A 74-residue minibinder against UPF0098 protein aq_1250

The target is the bacterial UPF0098 protein aq_1250, and its sequence, which may be one domain of the protein, is: MLGSLIVNFKLFSAGGAIMEVFSRSFKNGEEIPKVYTCDGKDISPHIGWEDVPEGTKSFVLIMDDPDAPIGTFTHWVVYDIPSQTRELLEDFPKVPEVSGIKQGINDFGRVGYGGPCPPRGHGYHRYFFKVFALSVESLGLPPGASRKDVELKMNGKILAQAHIIGLYKRD
The binder is a minibinder, and its starting sequence is: QDEKEKAELKEEIKILLKKQIKRARKKKGGKKEIKKFKKLMKEVESMDLNELKPLLAGLKKLDKKSKAEEKKRQ

Structure prediction before any mutation:
């Protein structure tokens, strides 16, 4: 009984909800499987989130690599995710829009997901899958928007954010 | 075909890296950037297309940002 209370203290003290991001494809801080990278099928991993703040009307997902040699490299931009949505399934279609969910241009110049592809010999890069809970239903942007434009529309509308980190290197 | 594409990407990358090295020499604390860019200059020779394409994309983005910063100073 008391040990259970100690283990669950975070749940009781976080009654105001701290949003969490998780994946069925990899664990936080662990290596991203090759299938989700340029060395495999280059499909998106599963990304899920929970403990969403009250008042959330949509989500944005941004995946980036701050360890890229020339500066932060954007791999995936997803916006106008409906407020009832709690996950993006594995192999999300690489199209500008799916059931109202819009995708922007990544730094490869493509719409949708582009997987880890760090230079050989650089060691592990950290890939951040960031989820933002927003107070608006839509950013009012067409599909295929840039990350810059998405971030400008998010300004002042973020209720919470969280992330999961995957690691990848190429030898 | 791939070897021709790699050669073209490598040449474009080298041009952009040289521009960034030149810019970094004018900056306070630019020595770390110069070392990084010179290391990349060597590594480019052995990179495949999957490495060259994202590197070039990042360098084009950085070059555009650098040009905008220079114009604001003027």
Everything below is computed: the structures are models, and each outcome is a structure prediction model's judgement of the interface, not a laboratory measurement.

The first design puts two mutations into the starting sequence, which serves as the template: Phe37 to Ala in helix 2 and Leu62 to Val in helix 3. Computed binding goes down sharply, and the template stays as it is. Phe37 and Leu62 both pack on the target's Ile70; in the new model the binder has no reliable placement on the target. Both replacements are smaller, so a loss of greasy surface around Ile70 is a likely reason, though the two effects cannot be separated.

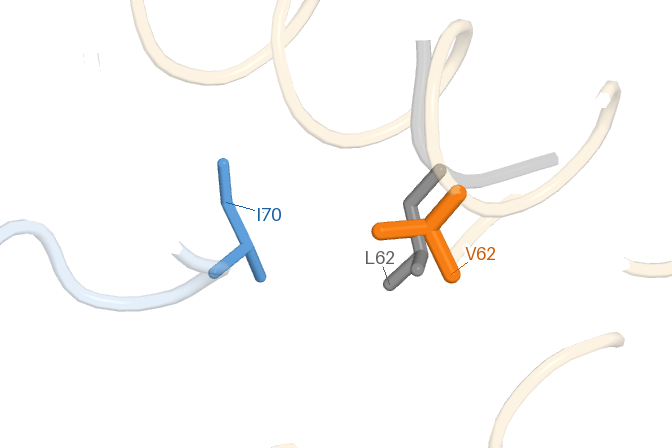
Leu62 to Val beside the target's Ile70, with the old side chain in gray, the new one in orange and the target in blue. These views use one predicted model apiece and draw its polar contacts as dashes; the discussion ignores those that don't recur across predictions.

The next design has one mutation, Lys61 to Tyr, in helix 3. It is expected to hurt binding badly, and the template is kept. Lys61 packs on the target's Asp107 and forms a salt bridge with it. Tyrosine has no positive charge to offer that acid, which probably matters here, and the model no longer settles on a dependable pose.

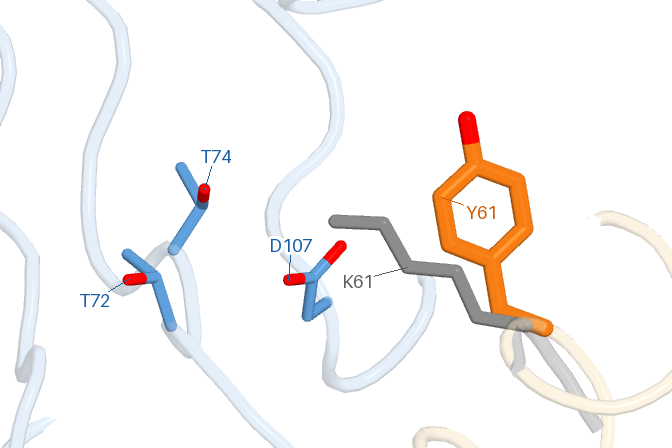
Lys61 to Tyr, laid onto the earlier design's pose, with the target's Thr72, Thr74 and Asp107.

Three mutations come together in the following design: Glu43 to Leu in helix 2, and Glu51 to Asp and Pro54 to Arg in helix 3. Predicted binding is far weaker, so the template does not change. Before, Glu43 hydrogen-bonds the target's His122, Glu51 engages Arg120 through a salt bridge and a hydrogen bond to its backbone, and Pro54 packs on Phe73 and Phe108. None of these contacts can be trusted afterwards. Placing a charged arginine against two aromatic rings may contribute, but the blame cannot be divided.

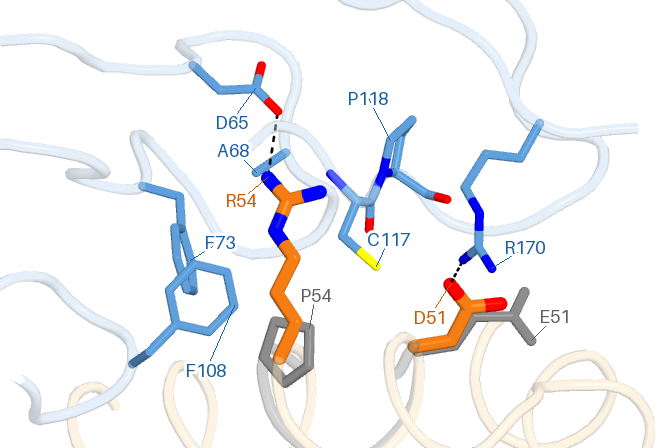
Pro54 to Arg and Glu51 to Asp, with the target's Asp65, Ala68, Phe73, Phe108, Cys117, Pro118 and Arg170.

In helix 3, Gly58 to Ser is tried alone. This mutation is predicted to improve binding, and it becomes part of the template. Gly58 only grazes the target's Ile70 and Phe73, whereas Ser58 packs on Ile70. Glycine has no side chain, so the gain plausibly comes from the small amount of extra surface that serine supplies.

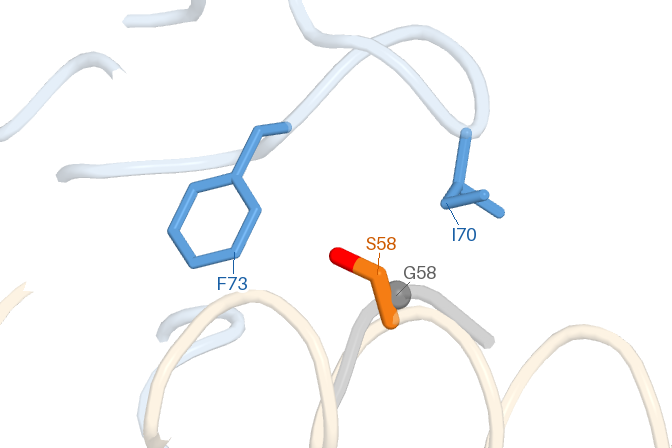
Gly58 to Ser, with the target's Ile70 and Phe73.

On this updated template, Leu40 to Phe in helix 2 is paired with Glu51 to Arg in helix 3. Computed binding falls steeply, and neither mutation is kept. Leu40 had packed on the target's Pro69, and Glu51 had held Arg120. The new model gives no credible position for either replacement. Arginine at 51 would set positive charge near the target's own Arg120, a probable source of repulsion, although the larger residue at 40 may also play a part.

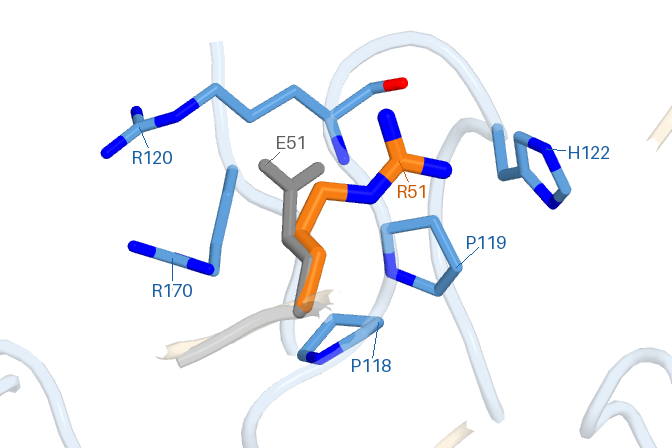
Glu51 to Arg, laid onto the earlier design's pose, with the target's Pro118, Pro119, Arg120, His122 and Arg170.

Glu51 to Tyr tests the same helix 3 position by itself. The mutation is expected to impair binding severely, and the template stands. Glu51 packs on the target's Pro119 and Arg120, bonds to the backbone of Arg120 and pairs with its charge. Tyrosine is large enough to make contact but lacks the negative charge, which is the likeliest explanation for a pose that can no longer be assigned with confidence.

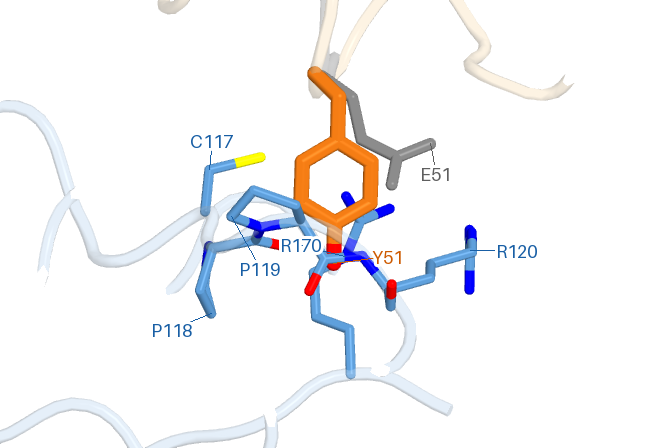
Glu51 to Tyr, laid onto the earlier design's pose, with the target's Cys117, Pro118, Pro119, Arg120 and Arg170.

Phe37 to Tyr in helix 2 and Asn50 to Lys in helix 3 are introduced together. Predicted binding is stronger, and both enter the template. Tyr37 still packs on the target's Ile70, as Phe37 did. At position 50, asparagine rests against Cys117, while lysine packs on Cys38 and hydrogen-bonds its backbone. That added hydrogen bond is a reasonable explanation, but the pair was not split, so tyrosine may share the credit.

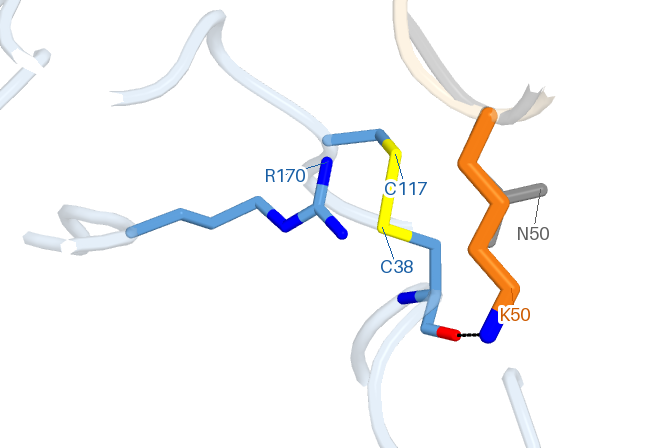
Asn50 to Lys, with the target's Cys38, Cys117 and Arg170.

Two helix 3 mutations follow, Glu51 to Asp and Pro54 to Ile. Computed binding drops heavily, and the template is retained. Here the contacts remain readable. Asp51 keeps its packing on the target's Pro119 and its hydrogen bond to the backbone of Arg120, but its salt bridge moves from Arg120 to Arg170. Ile54 still packs on Phe73 and Phe108 and adds Cys117. Aspartate's shorter side chain may hold Arg120 less well; the contacts at 54 offer no obvious fault.

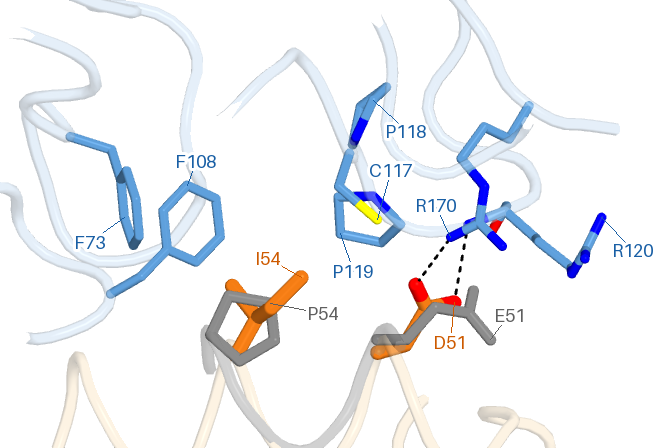
Glu51 to Asp and Pro54 to Ile, with the target's Phe73, Phe108, Cys117, Pro118, Pro119, Arg120 and Arg170.

Leu59, in helix 3, is changed to Trp. The single mutation is predicted to impair binding greatly and goes no further. Leu59 packs on the target's Ile70; with tryptophan, the model finds no arrangement it can support. Since tryptophan is also hydrophobic, its much greater bulk is the more probable problem.

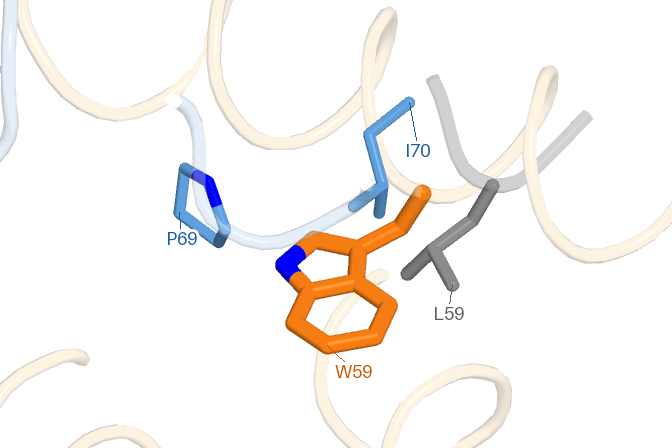
Leu59 to Trp, with the target's Pro69 and Ile70.

Another design combines Leu40 to Gly in helix 2 with Lys50 to Ala and Glu51 to Pro in helix 3. It is expected to hurt binding by a wide margin, and the template is unchanged. The mutations remove the side chains that pack on the target's Pro69, hydrogen-bond the backbone of Cys38 and engage Arg120. With three contacts stripped at once, the loss of a confident pose is unsurprising, but no single mutation can be held responsible.

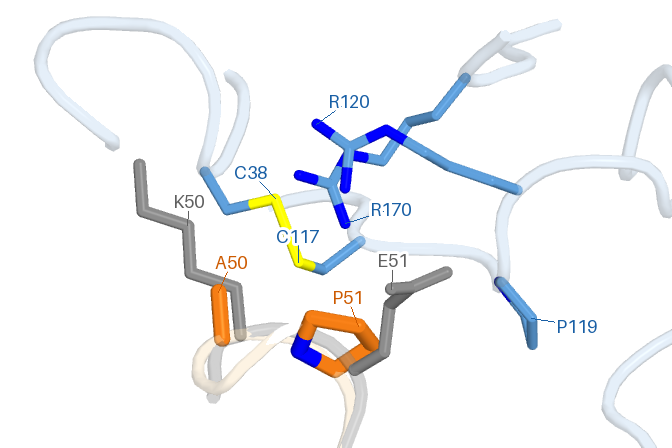
Glu51 to Pro and Lys50 to Ala, laid onto the earlier design's pose, with the target's Cys38, Cys117, Pro119, Arg120 and Arg170.

Glu51 to Asp returns, this time with Lys61 to Met, also in helix 3. Predicted binding is much weaker, and the template remains. Glu51 had gripped the target's Arg120, and Lys61 had formed a salt bridge with Asp107. Methionine is uncharged and cannot replace that bridge, which probably contributes to the uncertain pose, alongside whatever the shorter acid costs.

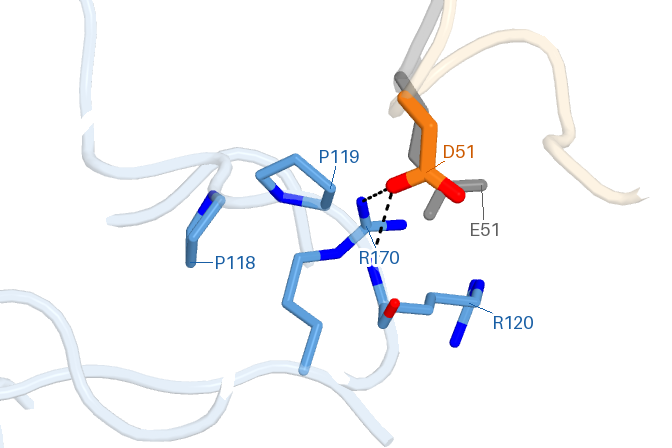
Glu51 to Asp, with the target's Pro118, Pro119, Arg120 and Arg170.

Pro54 to Ile is now tested without a partner. Computed binding goes down plainly, though not as far as when Glu51 to Asp came with it on this same template, which suggests that the aspartate adds its own harm. Proline stays. Ile54 keeps the packing on the target's Phe73 and Phe108 and gains Cys117, so the contacts do not explain the decline.

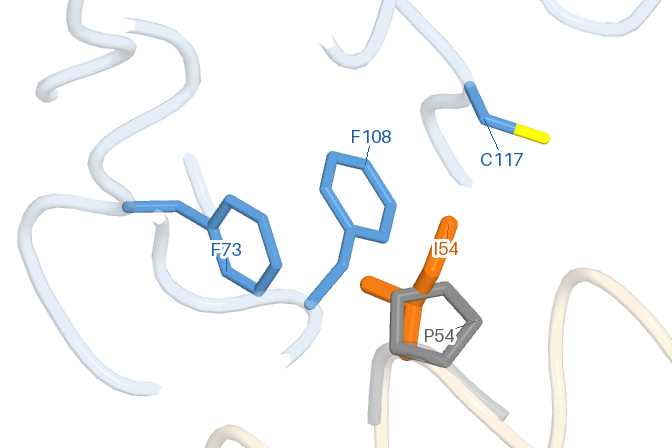
Pro54 to Ile, with the target's Phe73, Phe108 and Cys117.

Asp48, in the loop before helix 3, is lengthened to Glu. Computed binding is essentially unchanged, and the template keeps aspartate. Asp48 forms salt bridges with the target's Arg120 and Arg170. Glu48 has no lasting contact, but the binder's Glu51 picks up a salt bridge with Arg170. That substitution of one acid for another may be why the balance hardly moves.

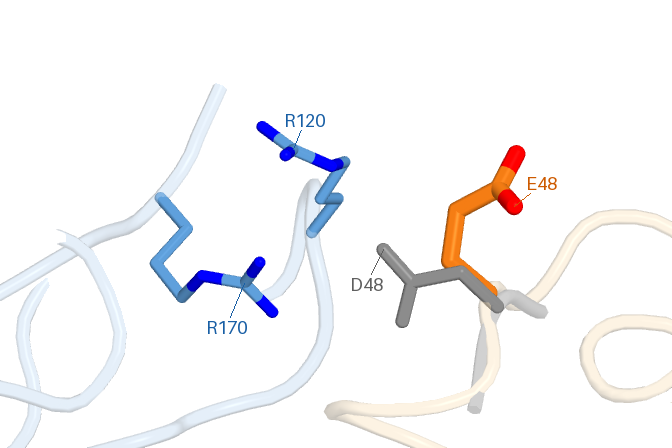
Asp48 to Glu, with the target's Arg120 and Arg170.

Three mutations are made toward the front of the binder: Gln1 to Asn in the opening loop, and Lys6 to Met and Leu17 to Phe in helix 1. Together they are predicted to improve binding, and all three join the template. Positions 1 and 6 have no steady target contact before or after. Leu17 has none either, but Phe17 packs on the target's Ile70. The larger aromatic side chain is the only visible source of the gain, though the other two mutations were not tested apart.

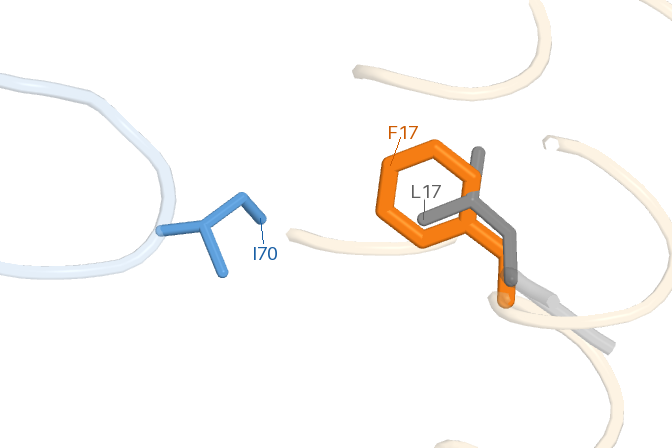
Leu17 to Phe, with the target's Ile70.

Phe17 to Arg in helix 1 is then joined with Asp48 to Glu in the loop. Predicted binding is far weaker, and the template holds. Phe17 had packed on the target's Ile70 and Asp48 had paired with Arg120; no trustworthy pose remains. Because Asp48 to Glu alone was nearly neutral on the previous template, suspicion falls on arginine, whose charge suits a hydrophobic neighbor poorly.

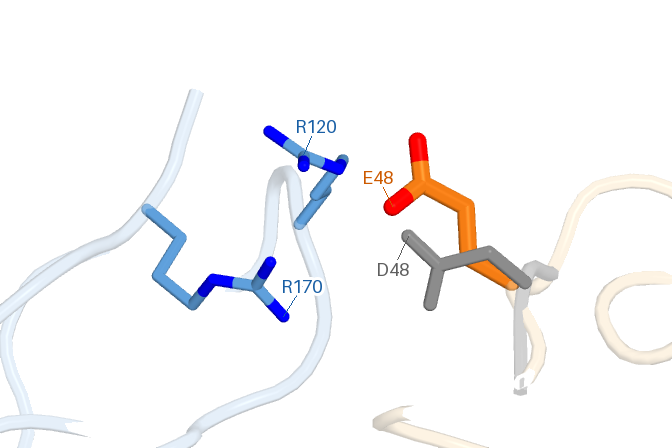
Asp48 to Glu, laid onto the earlier design's pose, with the target's Arg120 and Arg170.

Leu40 to Gln in helix 2 is combined with Ala57 to Leu and Leu62 to Ala in helix 3. The set is expected to hurt binding strongly, and none is adopted. Leu40 packs on the target's Pro69 and Leu62 on Ile70, while Ala57 just brushes Asp107. The new interface cannot be placed reliably. Trading hydrophobic surface for a polar side chain at 40 and a smaller one at 62 probably weakens it, but the shares are unknown.

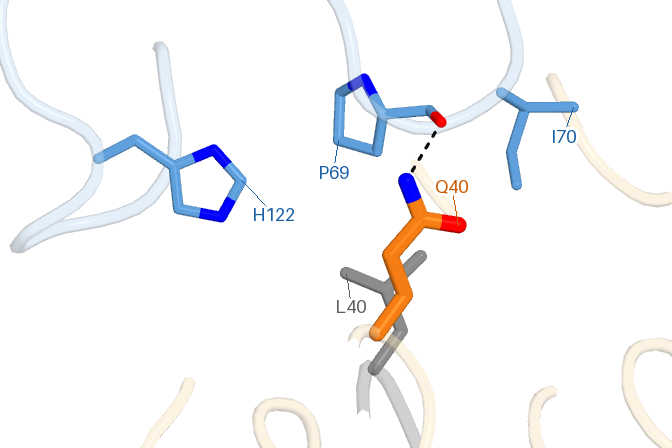
Leu40 to Gln, with the target's Pro69, Ile70 and His122.

The next trio is Glu43 to Gln in helix 2, with Ala57 to Trp and Ser58 to Asn in helix 3. Computed binding goes down by a large amount, and the template is not altered. Locally, much looks favorable: Gln43 keeps the hydrogen bond to the target's His122, Trp57 packs on Asp107 and Gly109, and both Trp57 and Asn58 hydrogen-bond the backbone of Asp107. Elsewhere, however, Tyr37 and Leu62 lose Ile70, and Glu51 loses its packing on Arg120. The bulkier side chains may have shifted the binder, at the expense of its established contacts.

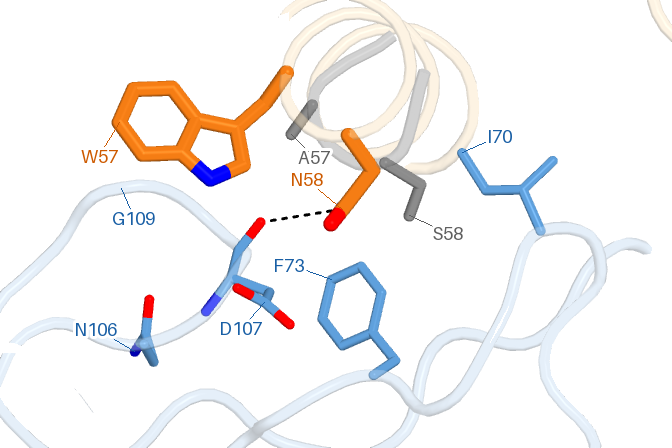
Ser58 to Asn and Ala57 to Trp, with the target's Ile70, Phe73, Asn106, Asp107 and Gly109.

Phe17 to Leu in helix 1 is paired with Lys50 to Glu in helix 3. Predicted binding is weaker, a plain loss, and the template keeps phenylalanine and lysine. Leu17 has no steady contact with the target's Ile70, and Glu50 merely skims Cys38, Cys117 and Arg170, without lysine's hydrogen bond to the backbone of Cys38. Losing both contacts plausibly accounts for the decline, but their separate costs are not known.

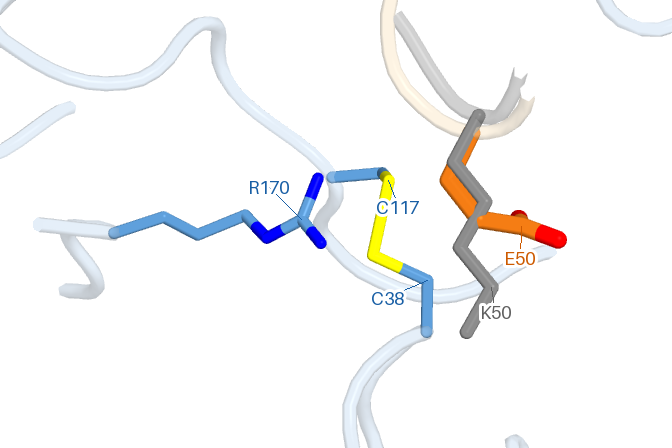
Lys50 to Glu, with the target's Cys38, Cys117 and Arg170.

The best design overall is therefore the template carrying Gln1 to Asn, Lys6 to Met, Leu17 to Phe, Phe37 to Tyr, Asn50 to Lys and Gly58 to Ser, and its computed binding is far stronger than that of the starting sequence: NDEKEMAELKEEIKILFKKQIKRARKKKGGKKEIKKYKKLMKEVESMDLKELKPLLASLKKLDKKSKAEEKKRQ

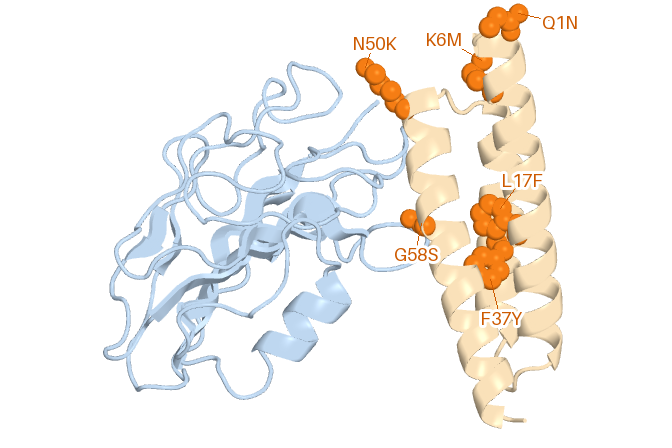
The whole final complex, with the target in pale blue, the binder in pale orange and the side chains that differ from the start as orange spheres.

What the predictions favor for this target is a hydrophobic cluster around its Ile70, framed by well-placed charges. Phe17, Tyr37, Leu55, Leu59 and Leu62 pack on Ile70, helped by the small Ser58, while Leu40 covers Pro69. Tryptophan at 59 is clearly disfavored; smaller side chains at 37 and 62, arginine at 17 and every replacement tried at 40 appear only in losing combinations, so those warnings are softer. Pro54, against Phe73 and Phe108, is preferred to isoleucine.

Around the cluster, position 61 favors a positive charge facing the target's Asp107, and position 51 favors glutamate at Arg120: tyrosine fails there alone, and aspartate, though also acidic, looks like a poor substitute. Lysine at 50, reaching the backbone of Cys38, appears helpful. An acid at 48 can pair with the target's arginines, but its exact length seems to matter little. Glu43 hydrogen-bonds His122, and glutamine can keep that bond, though its effect alone is untested. The main things to avoid are lost or reversed charge at 51, lost charge at 61, and bulk that costs the packing on Ile70. New contacts at one edge, as with tryptophan at 57, do not guarantee better predicted binding.